# Mutating a minibinder against angiotensin-converting enzyme 2 from Musa

Target sequence: MGESSSSASYIRTVQHLIEQCLLFRMSKEECMEALAKHADIKSVITSTVWKELEKENGEFFQAYMKEQEEKAMEVEAAQRMQKILTELASKDYDKEE

Starting binder sequence: MKELKKLANEILDILEDLYSLEEGKEEIEELIEEIEEVIENIDDEDEQSIIESLIEIVEKVLSVIKEMRENRFSSATKAFKRFFSNRKFQ

Predicted starting complex, target first:
Amino acid sequence: MGESSSSASYIRTVQHLIEQCLLFRMSKEECMEALAKHADIKSVITSTVWKELEKENGEFFQAYMKEQEEKAMEVEAAQRMQKILTELASKDYDKEE
Amino acid sequence: MKELKKLANEILDILEDLYSLEEGKEEIEELIEEIEEVIENIDDEDEQSIIESLIEIVEKVLSVIKEMRENRFSSATKAFKRFFSNRKFQ
Repeated sequence: MGESSSSASYIRTVQHLIEQCLLFRMSKEECMEALAKHADIKSVITSTVWKELEKENGEFFQAYMKEQEEKAMEVEAAQRMQKILTELASKDYDKEE
Repeated sequence: MKELKKLANEILDILEDLYSLEEGKEEIEELIEEIEEVIENIDDEDEQSIIESLIEIVEKVLSVIKEMRENRFSSATKAFKRFFSNRKFQ
């Protein structure tokens, strides 16, 4: 009985901290790590509250997760292209051995 | 020349991954056509011409990626503001 009131307050605090992580465009995994390191919140609790937020805010989290996935794909693509550009640039000057 | 073919095919693979995104499809599709033409003619051209063509395509791809990131960031910021403006804070 008393634990349910204290637990509800704790969960709202975790939710608020997650919302702060969203302001910084942090991934779910980054959020879990940050809250564990800086707020001493076990990752399983953060993951659970994150999933509940997703259920209650489906449209927002769908867009957020899509942005995270697209950002990751774009970053990887840019890194792969930059590596190729570097290789091509070296060949432009050292070709025909 | 085997290395240039490998790089050209890698560029195509990356472009096909980018094509799965909803934004930039026309620009990505045009670049796919450009790299496919280079691959098709790769044995008929000298290596220097191929290198220059690939560099040009890569630079175009990097420019498109930068634009995609800028557009997506702006859109996500808008949705983010809507999310927080519609909620009560405790």

The target is a Musa protein annotated as angiotensin-converting enzyme 2, or possibly one domain of it. The 90-residue binder lays its first and third helices along a target helix bearing Ala77, Met81, Ile84, Leu85 and Leu88, a nonpolar strip bordered by charges. The end of its third helix reaches another patch, around target Glu19, Leu22, Leu23, Asn57 and Phe60.

All structures and changes in binding described here are computed, with none measured. Each mutant is made from the reference, meaning the best binder so far, and its mutations are kept only if it improves on that reference.

## 1. What comes of changing isoleucine 14 to glutamate, glutamate 47 to threonine and arginine 72 to lysine?

Prediction: The modelled interaction is about as strong as before, so the starting design remains the reference. Binder Glu14 keeps the isoleucine's packing and forms a salt bridge with target Arg80, while binder Asp17 loses its own. Binder Thr47 gives up a bridge to target Lys95, and Lys72 preserves those to target Glu70 and Glu74. Gains and losses may cancel.

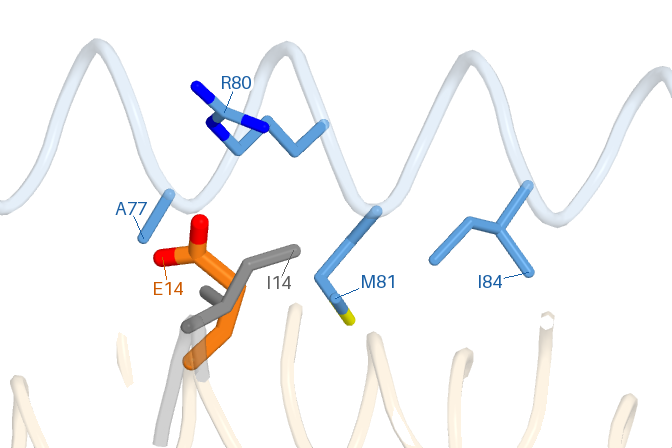
Isoleucine 14 (gray) to glutamate (orange), with target Ala77, Arg80, Met81 and Ile84 in blue. Throughout, dashed lines are the polar contacts of just the one model drawn; the text counts only contacts that most of the models share.

## 2. What about serine 20 to valine, isoleucine 65 to aspartate and alanine 76 to lysine?

Prediction: This mutant roughly matches the reference in silico. Binder Asp65 loses the packing against target Ala77 and Ala78 and sits near the like charge of target Glu74. Binder Lys76 still meets target Glu67, and Val20 finds no lasting partner. New contacts elsewhere, including binder Phe73 with target Arg25, may compensate.

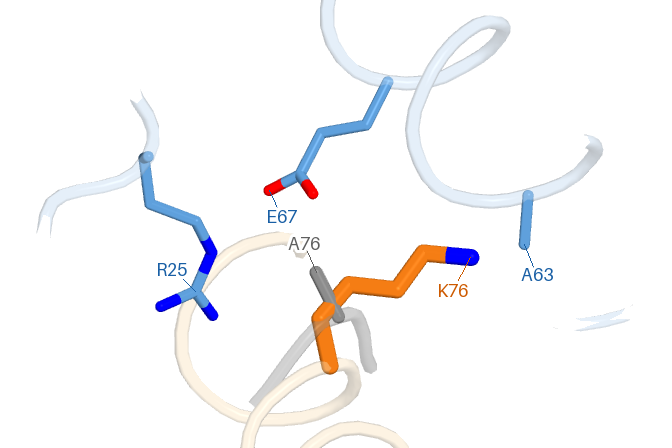
Alanine 76 to lysine, beside target Arg25, Ala63 and Glu67.

## 3. How does the binder respond to arginine 69 to serine and phenylalanine 80 to leucine?

Prediction: The modelled interaction gets stronger, and this mutant becomes the reference. Binder Leu80 stays against target Leu22 and Phe60 but exchanges Leu23 for Arg25, while position 69 remains peripheral. Binder Arg72 gains a salt bridge to target Glu67, and binder Phe73 meets target Arg25. Smaller side chains may let the helix settle better, though neither mutation is tested alone.

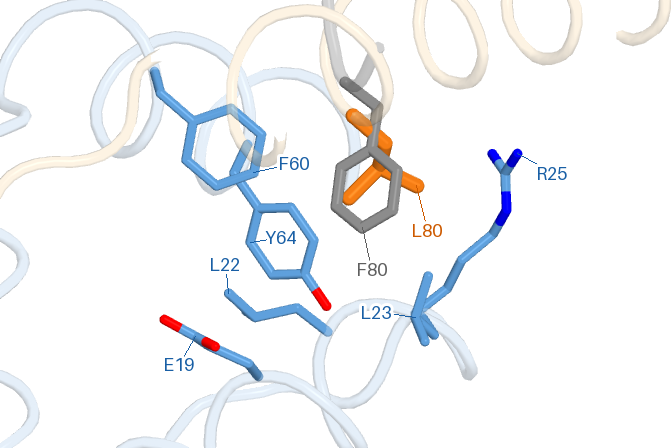
Phenylalanine 80 to leucine, among target Leu22, Leu23, Arg25 and Phe60.

## 4. What follows from isoleucine 14 to aspartate and leucine 62 to phenylalanine?

Prediction: The mutant is less likely to bind, by the model. Binder Asp14 pairs with target Arg80 but no longer reaches Ala77, while binder Phe62 adds contact with target Gln82. A short, charged side chain may sit poorly beside nonpolar target Met81, although the new ring could also contribute.

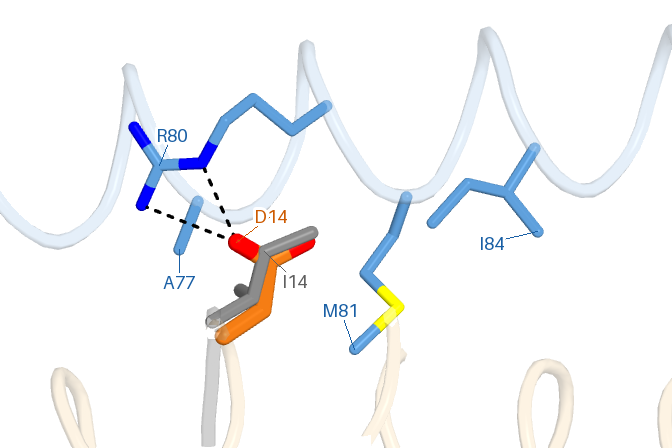
Isoleucine 14 to aspartate, with target Ala77, Arg80, Met81 and Ile84.

## 5. What if leucine 62 to phenylalanine comes with phenylalanine 83 to lysine?

Prediction: This pair underperforms in silico. Binder Phe83 lies among target Leu22, Asn57, Phe60 and Phe61; lysine makes a hydrogen bond to Asn57 but loses Leu22 and Phe61. Binder Phe62 again reaches target Gln82. Replacing a ring with a charge in a largely hydrophobic patch is a plausible cost.

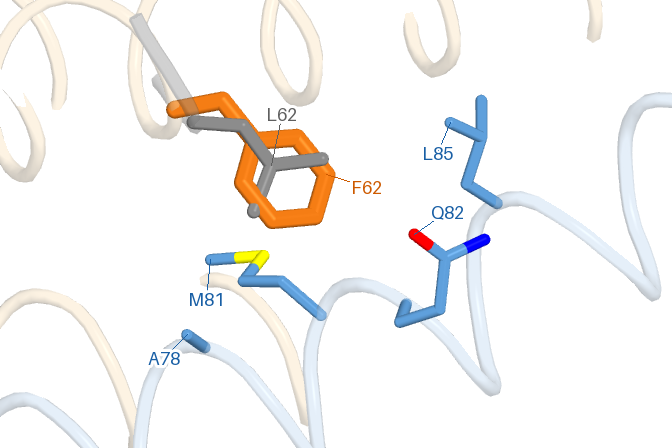
Leucine 62 to phenylalanine, near target Ala78, Met81, Gln82 and Leu85.

## 6. What is the effect of leucine 4 to phenylalanine and aspartate 13 to alanine?

Prediction: By the model, binding is about as likely as before. Binder Phe4 touches target Leu88 as well as Lys91, while binder Glu3 stops packing against that lysine. Binder position 13 only grazes target Arg80 in either form, so the interface changes little.

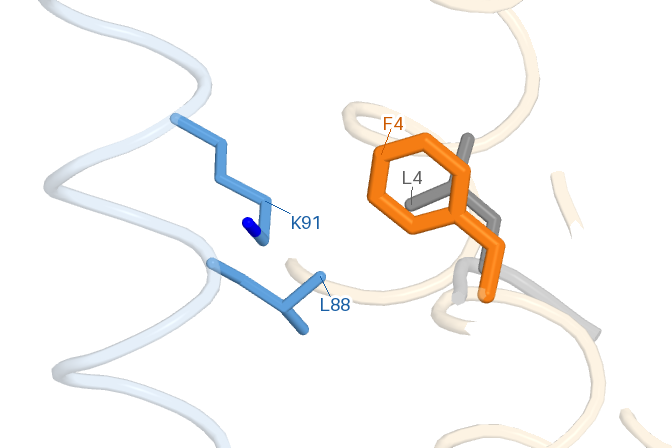
Leucine 4 to phenylalanine, beside target Leu88 and Lys91.

## 7. How do leucine 54 to phenylalanine and phenylalanine 83 to leucine fare?

Prediction: The modelled interaction gets weaker. Binder Phe54 rests on target Leu88 just as leucine does. Binder Leu83 keeps target Phe60 but loses Leu22, Asn57 and Phe61, which suggests that this patch needs the reach and flat face of a ring as well as hydrophobicity.

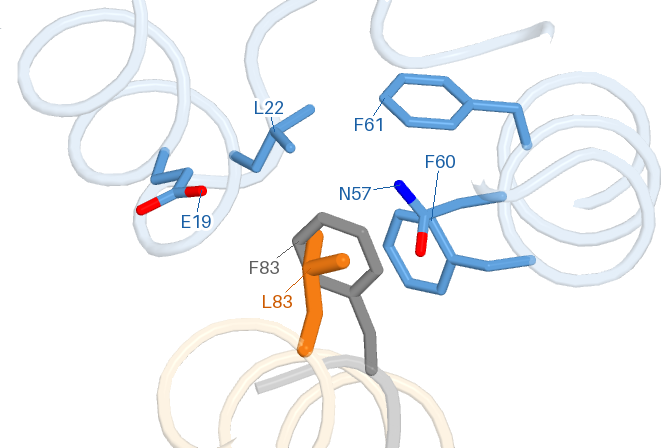
Phenylalanine 83 to leucine, with target Leu22, Asn57, Phe60 and Phe61.

## 8. What happens with glutamate 47 to tyrosine, isoleucine 51 to methionine and leucine 54 to asparagine?

Prediction: Performance in silico is essentially unchanged. Binder Tyr47 leans on target Lys95, while binder Met51 keeps target Asp92 and lets go of Lys91. Binder Asn54 still touches target Leu88 despite being polar, so position 54 appears not to need a large hydrophobic residue.

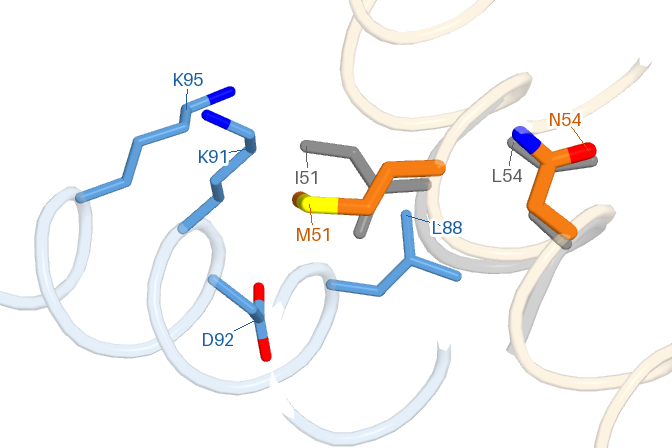
Isoleucine 51 to methionine and leucine 54 to asparagine, near target Leu88, Lys91, Asp92 and Lys95.

## 9. What about glutamate 22 to glutamine, phenylalanine 83 to valine and phenylalanine 89 to leucine?

Prediction: Together they make binding less likely, by the model. Binder Gln22 drops the salt bridge to target Lys66, and binder Val83 retains only target Phe60. Binder Leu89 trades the ring's packing against target Ile11, Gln15, Val49, Glu52 and Leu53 for a backbone hydrogen bond to Gln15. Lost aromatic packing is a likely cause, but the effects cannot be separated.

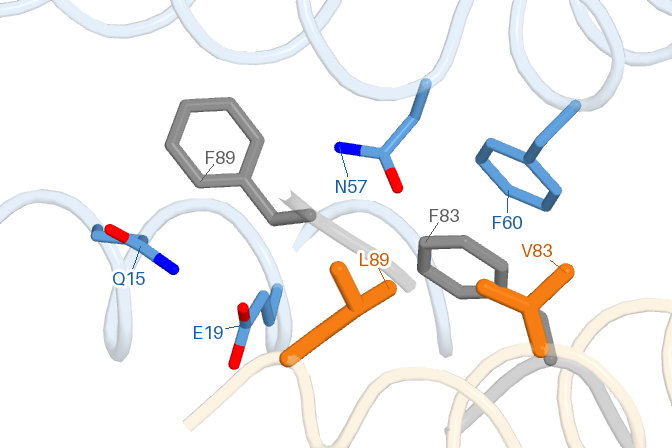
Phenylalanine 89 to leucine and phenylalanine 83 to valine, with the old binder overlaid on the new pose, near target Gln15, Glu19, Asn57 and Phe60.

## 10. What do arginine 72 to lysine and phenylalanine 89 to glutamine do?

Prediction: The mutant underperforms the reference in silico. Binder Lys72 bridges to target Glu70 and Glu74 in place of Glu67 and Glu74, with less packing, and binder Gln89 has no stable partner. Since the same lysine is tolerated in mutant 1, the missing ring may matter more, though the reference differs there.

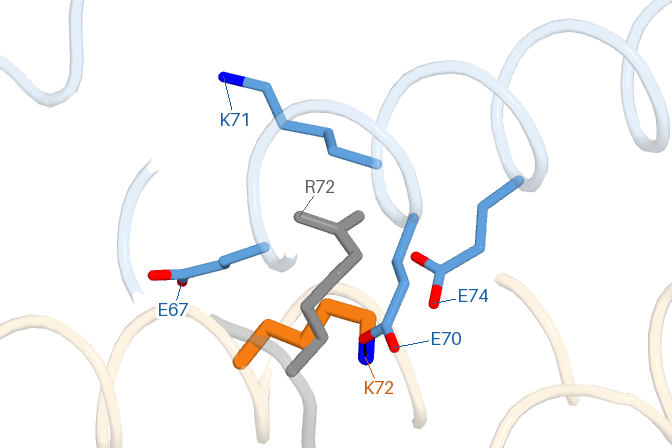
Arginine 72 to lysine, facing target Glu67, Glu70, Lys71 and Glu74.

## 11. What results from glutamate 52 to arginine, phenylalanine 83 to leucine and arginine 87 to glutamate?

Prediction: The modelled interaction weakens. Binder Arg52 removes a like-charge pairing with target Asp92 but makes no lasting contact. Binder Leu83 again holds only target Phe60, and the charge reversal at 87 breaks the salt bridge to target Glu19. These losses probably outweigh any relief from repulsion.

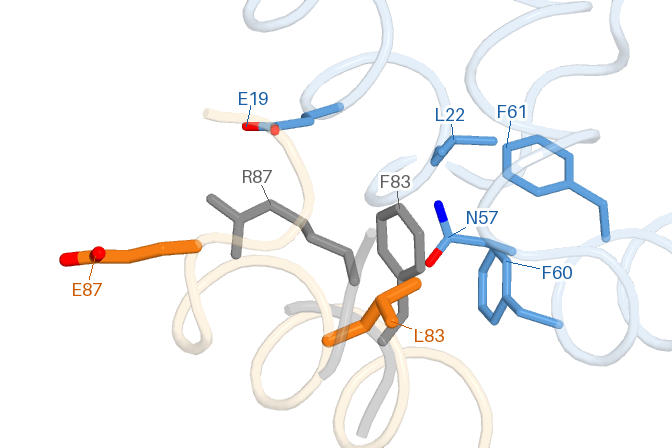
Phenylalanine 83 to leucine and arginine 87 to glutamate, with target Glu19, Leu22, Asn57, Phe60 and Phe61.

## 12. How do glutamate 22 to leucine and phenylalanine 83 to histidine compare with the reference?

Prediction: By the model, this mutant is less likely to bind. Binder position 22 loses its bridge to target Lys66. Binder His83 hydrogen-bonds to target Asn57 and touches Phe60, but misses target Leu22 and Phe61. A smaller, more polar ring seems to fill this patch less well.

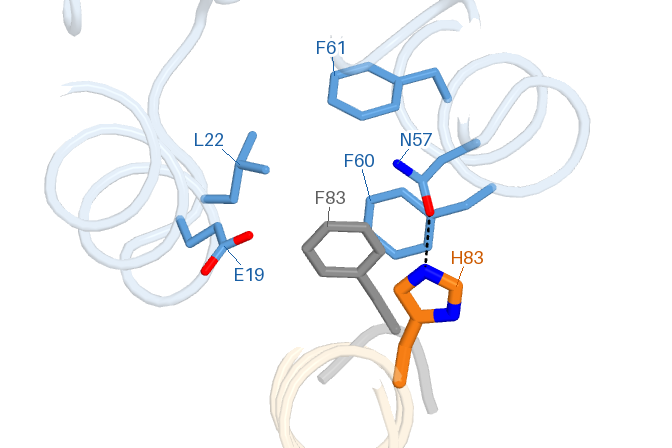
Phenylalanine 83 to histidine, among target Leu22, Asn57, Phe60 and Phe61.

## 13. What does methionine 68 to tyrosine do alone?

Prediction: It underperforms in silico. Either side chain merely brushes target Glu74, and the contacts do not explain the result.

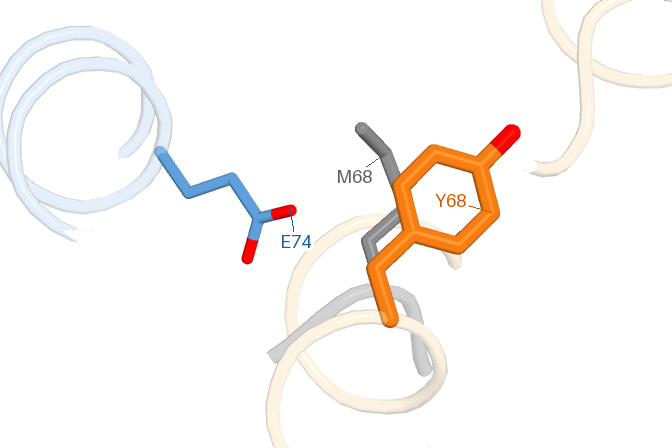
Methionine 68 to tyrosine, beside target Glu74.

## 14. And arginine 87 to tryptophan?

Prediction: The modelled interaction becomes weaker. Binder Trp87 replaces the salt bridge to target Glu19 with a hydrogen bond and adds packing against target Leu53 and Asn57. Nearby, binder Phe83 loses target Leu22. As the only mutation, it suggests that extra surface does not repay the lost charge pair and disturbed neighbours.

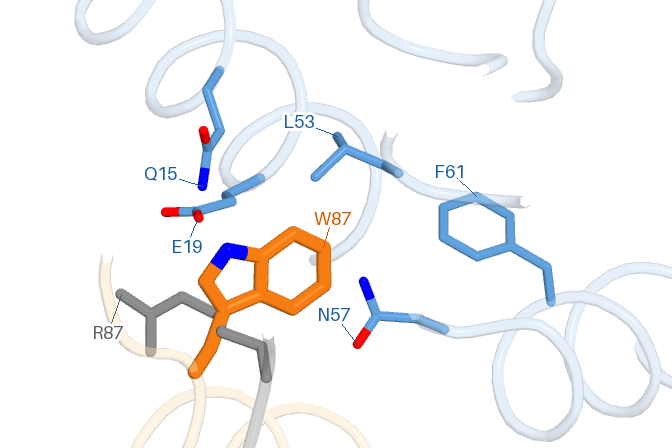
Arginine 87 to tryptophan, near target Glu19, Leu53 and Asn57.

## 15. What comes of glutamate 22 to lysine, leucine 54 to alanine and phenylalanine 83 to tyrosine?

Prediction: This mutant outperforms the reference in silico and replaces it. Binder Tyr83 keeps the phenylalanine's contacts and adds packing and a hydrogen bond with target Glu19, whose carboxylate suits a hydroxyl donor. Binder Lys22 loses the bridge to target Lys66, Ala54 still touches target Leu88, and binder Phe89 sheds some packing. Tyrosine is the likeliest source of the gain, but no mutant isolates it.

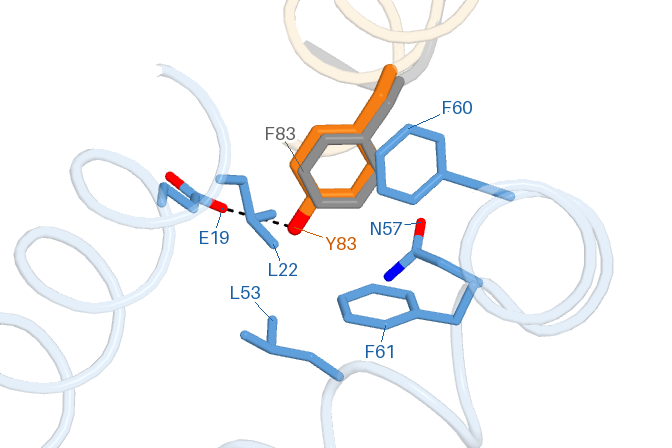
Phenylalanine 83 to tyrosine, with target Glu19, Leu22, Asn57, Phe60 and Phe61.

## 16. What follows from isoleucine 55 to serine, glutamate 59 to tyrosine and tyrosine 83 to alanine?

Prediction: The modelled interaction gets much weaker. Binder Ala83 loses the hydrogen bond to target Glu19 and keeps only Phe60. Binder Ser55 scarcely reaches target Leu85 and Leu88, where isoleucine packs, although binder Tyr59 now meets Leu85. Stripping hydrophobic contact from both parts of the site may explain the size of the drop.

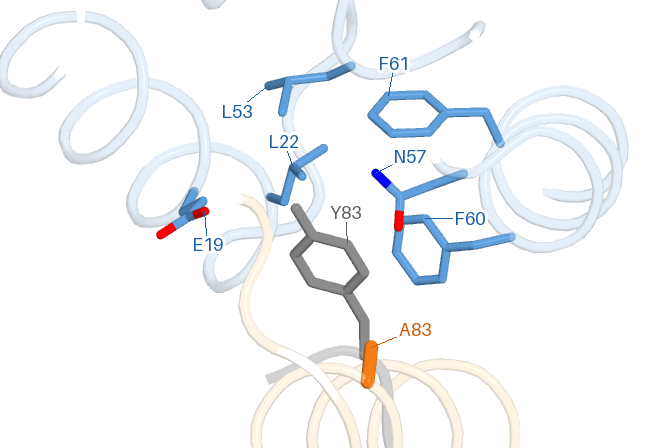
Tyrosine 83 to alanine, with target Glu19, Leu22, Asn57, Phe60 and Phe61.

## 17. What is the effect of alanine 76 to methionine?

Prediction: The mutant is more likely to bind, by the model, and becomes the reference. Alanine touches only target Glu67, whereas methionine also reaches target Arg25, Phe60, Ala63 and Tyr64. The gain belongs to this mutation, probably because a flexible, nonpolar chain fills unused space. Lysine, similarly long but charged, makes none of these added contacts in mutant 2.

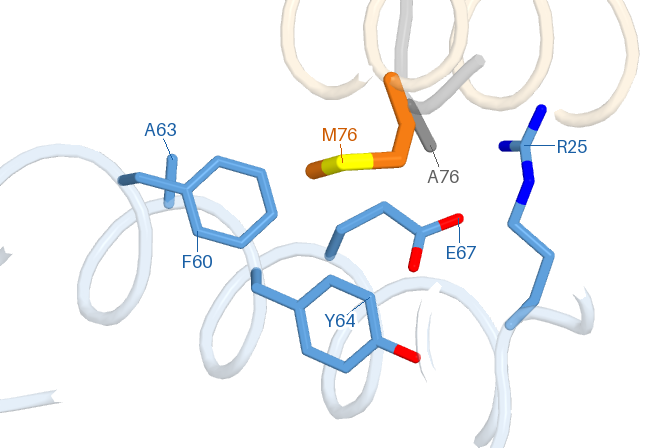
Alanine 76 to methionine, among target Arg25, Phe60, Ala63, Tyr64 and Glu67.

## 18. How does phenylalanine 84 to histidine fare?

Prediction: It is about level with the reference in silico. Binder His84 preserves the packing against target Glu19 and Leu23 and adds a hydrogen bond to the Glu19 backbone. That bond may just offset the cost of taking a polar ring out of water.

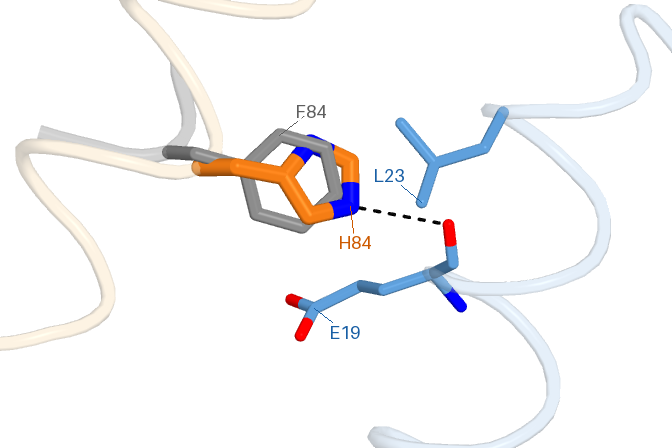
Phenylalanine 84 to histidine, beside target Glu19 and Leu23.

## 19. What happens with valine 58 to isoleucine and leucine 62 to phenylalanine?

Prediction: The modelled interaction holds roughly steady, and the reference stays. Binder Ile58 adds target Ile84 and binder Phe62 adds target Gln82, but binder Ala54 loses target Leu88, and binder Ile65 and Arg72 stop packing against target Glu74. Extra bulk here seems mainly to redistribute contact.

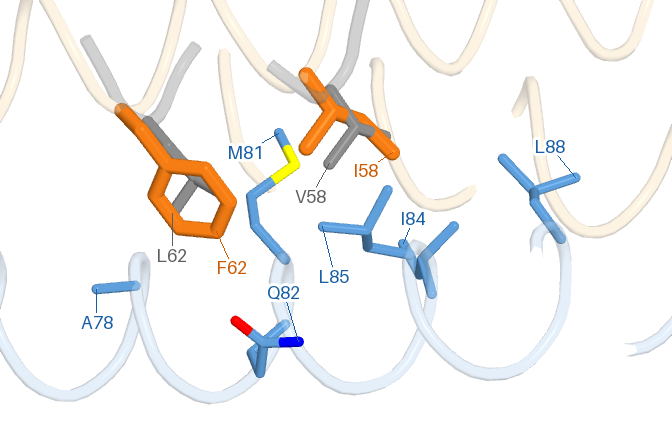
Valine 58 to isoleucine and leucine 62 to phenylalanine, along target Ala78, Met81, Gln82, Ile84 and Leu85.

## Which design comes out best?

Mutant 17 does, far outperforming the starting design in silico. It carries glutamate 22 to lysine, leucine 54 to alanine, arginine 69 to serine, alanine 76 to methionine, phenylalanine 80 to leucine and phenylalanine 83 to tyrosine.

Final binder sequence: MKELKKLANEILDILEDLYSLKEGKEEIEELIEEIEEVIENIDDEDEQSIIESAIEIVEKVLSVIKEMSENRFSSMTKALKRYFSNRKFQ

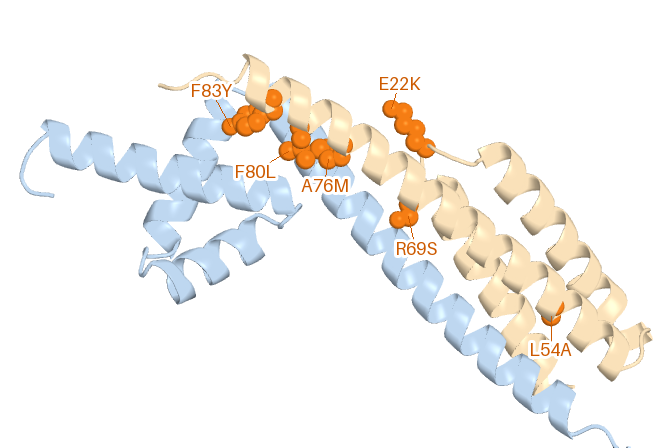
The final complex, with the target pale blue, the binder pale orange and side chains that differ from the start as orange spheres.

## What does this target want from a binder?

Along the target strip from Ala77 to Leu88, the predictions favor keeping a hydrophobic face, supplied by binder Leu7, Ile11, Ile14, Ile55, Val58 and Leu62. Added bulk there brings no clear gain, and position 54 can be small. Complementary charges flank this face, with binder Asp17 opposite target Arg80 and binder Arg72 opposite target Glu67 and Glu74.

Around target Phe60, they favor a long nonpolar side chain at binder position 76 and a large aromatic ring at 83, with tyrosine also able to bond to target Glu19. Binder Arg87 supplies that glutamate's opposite charge. Leucine fits at binder position 80, and 84 accepts phenylalanine or histidine.

The predictions argue against small, aliphatic or charged residues, or histidine, at binder position 83: every such mutant underperforms, though each carries other mutations too. They also disfavor tyrosine at 68 and tryptophan at 87. Evidence from combined mutations adds caution about aspartate at 14, serine at 55, glutamate at 87 and replacing binder Phe89, although that ring is not among the final design's steady contacts.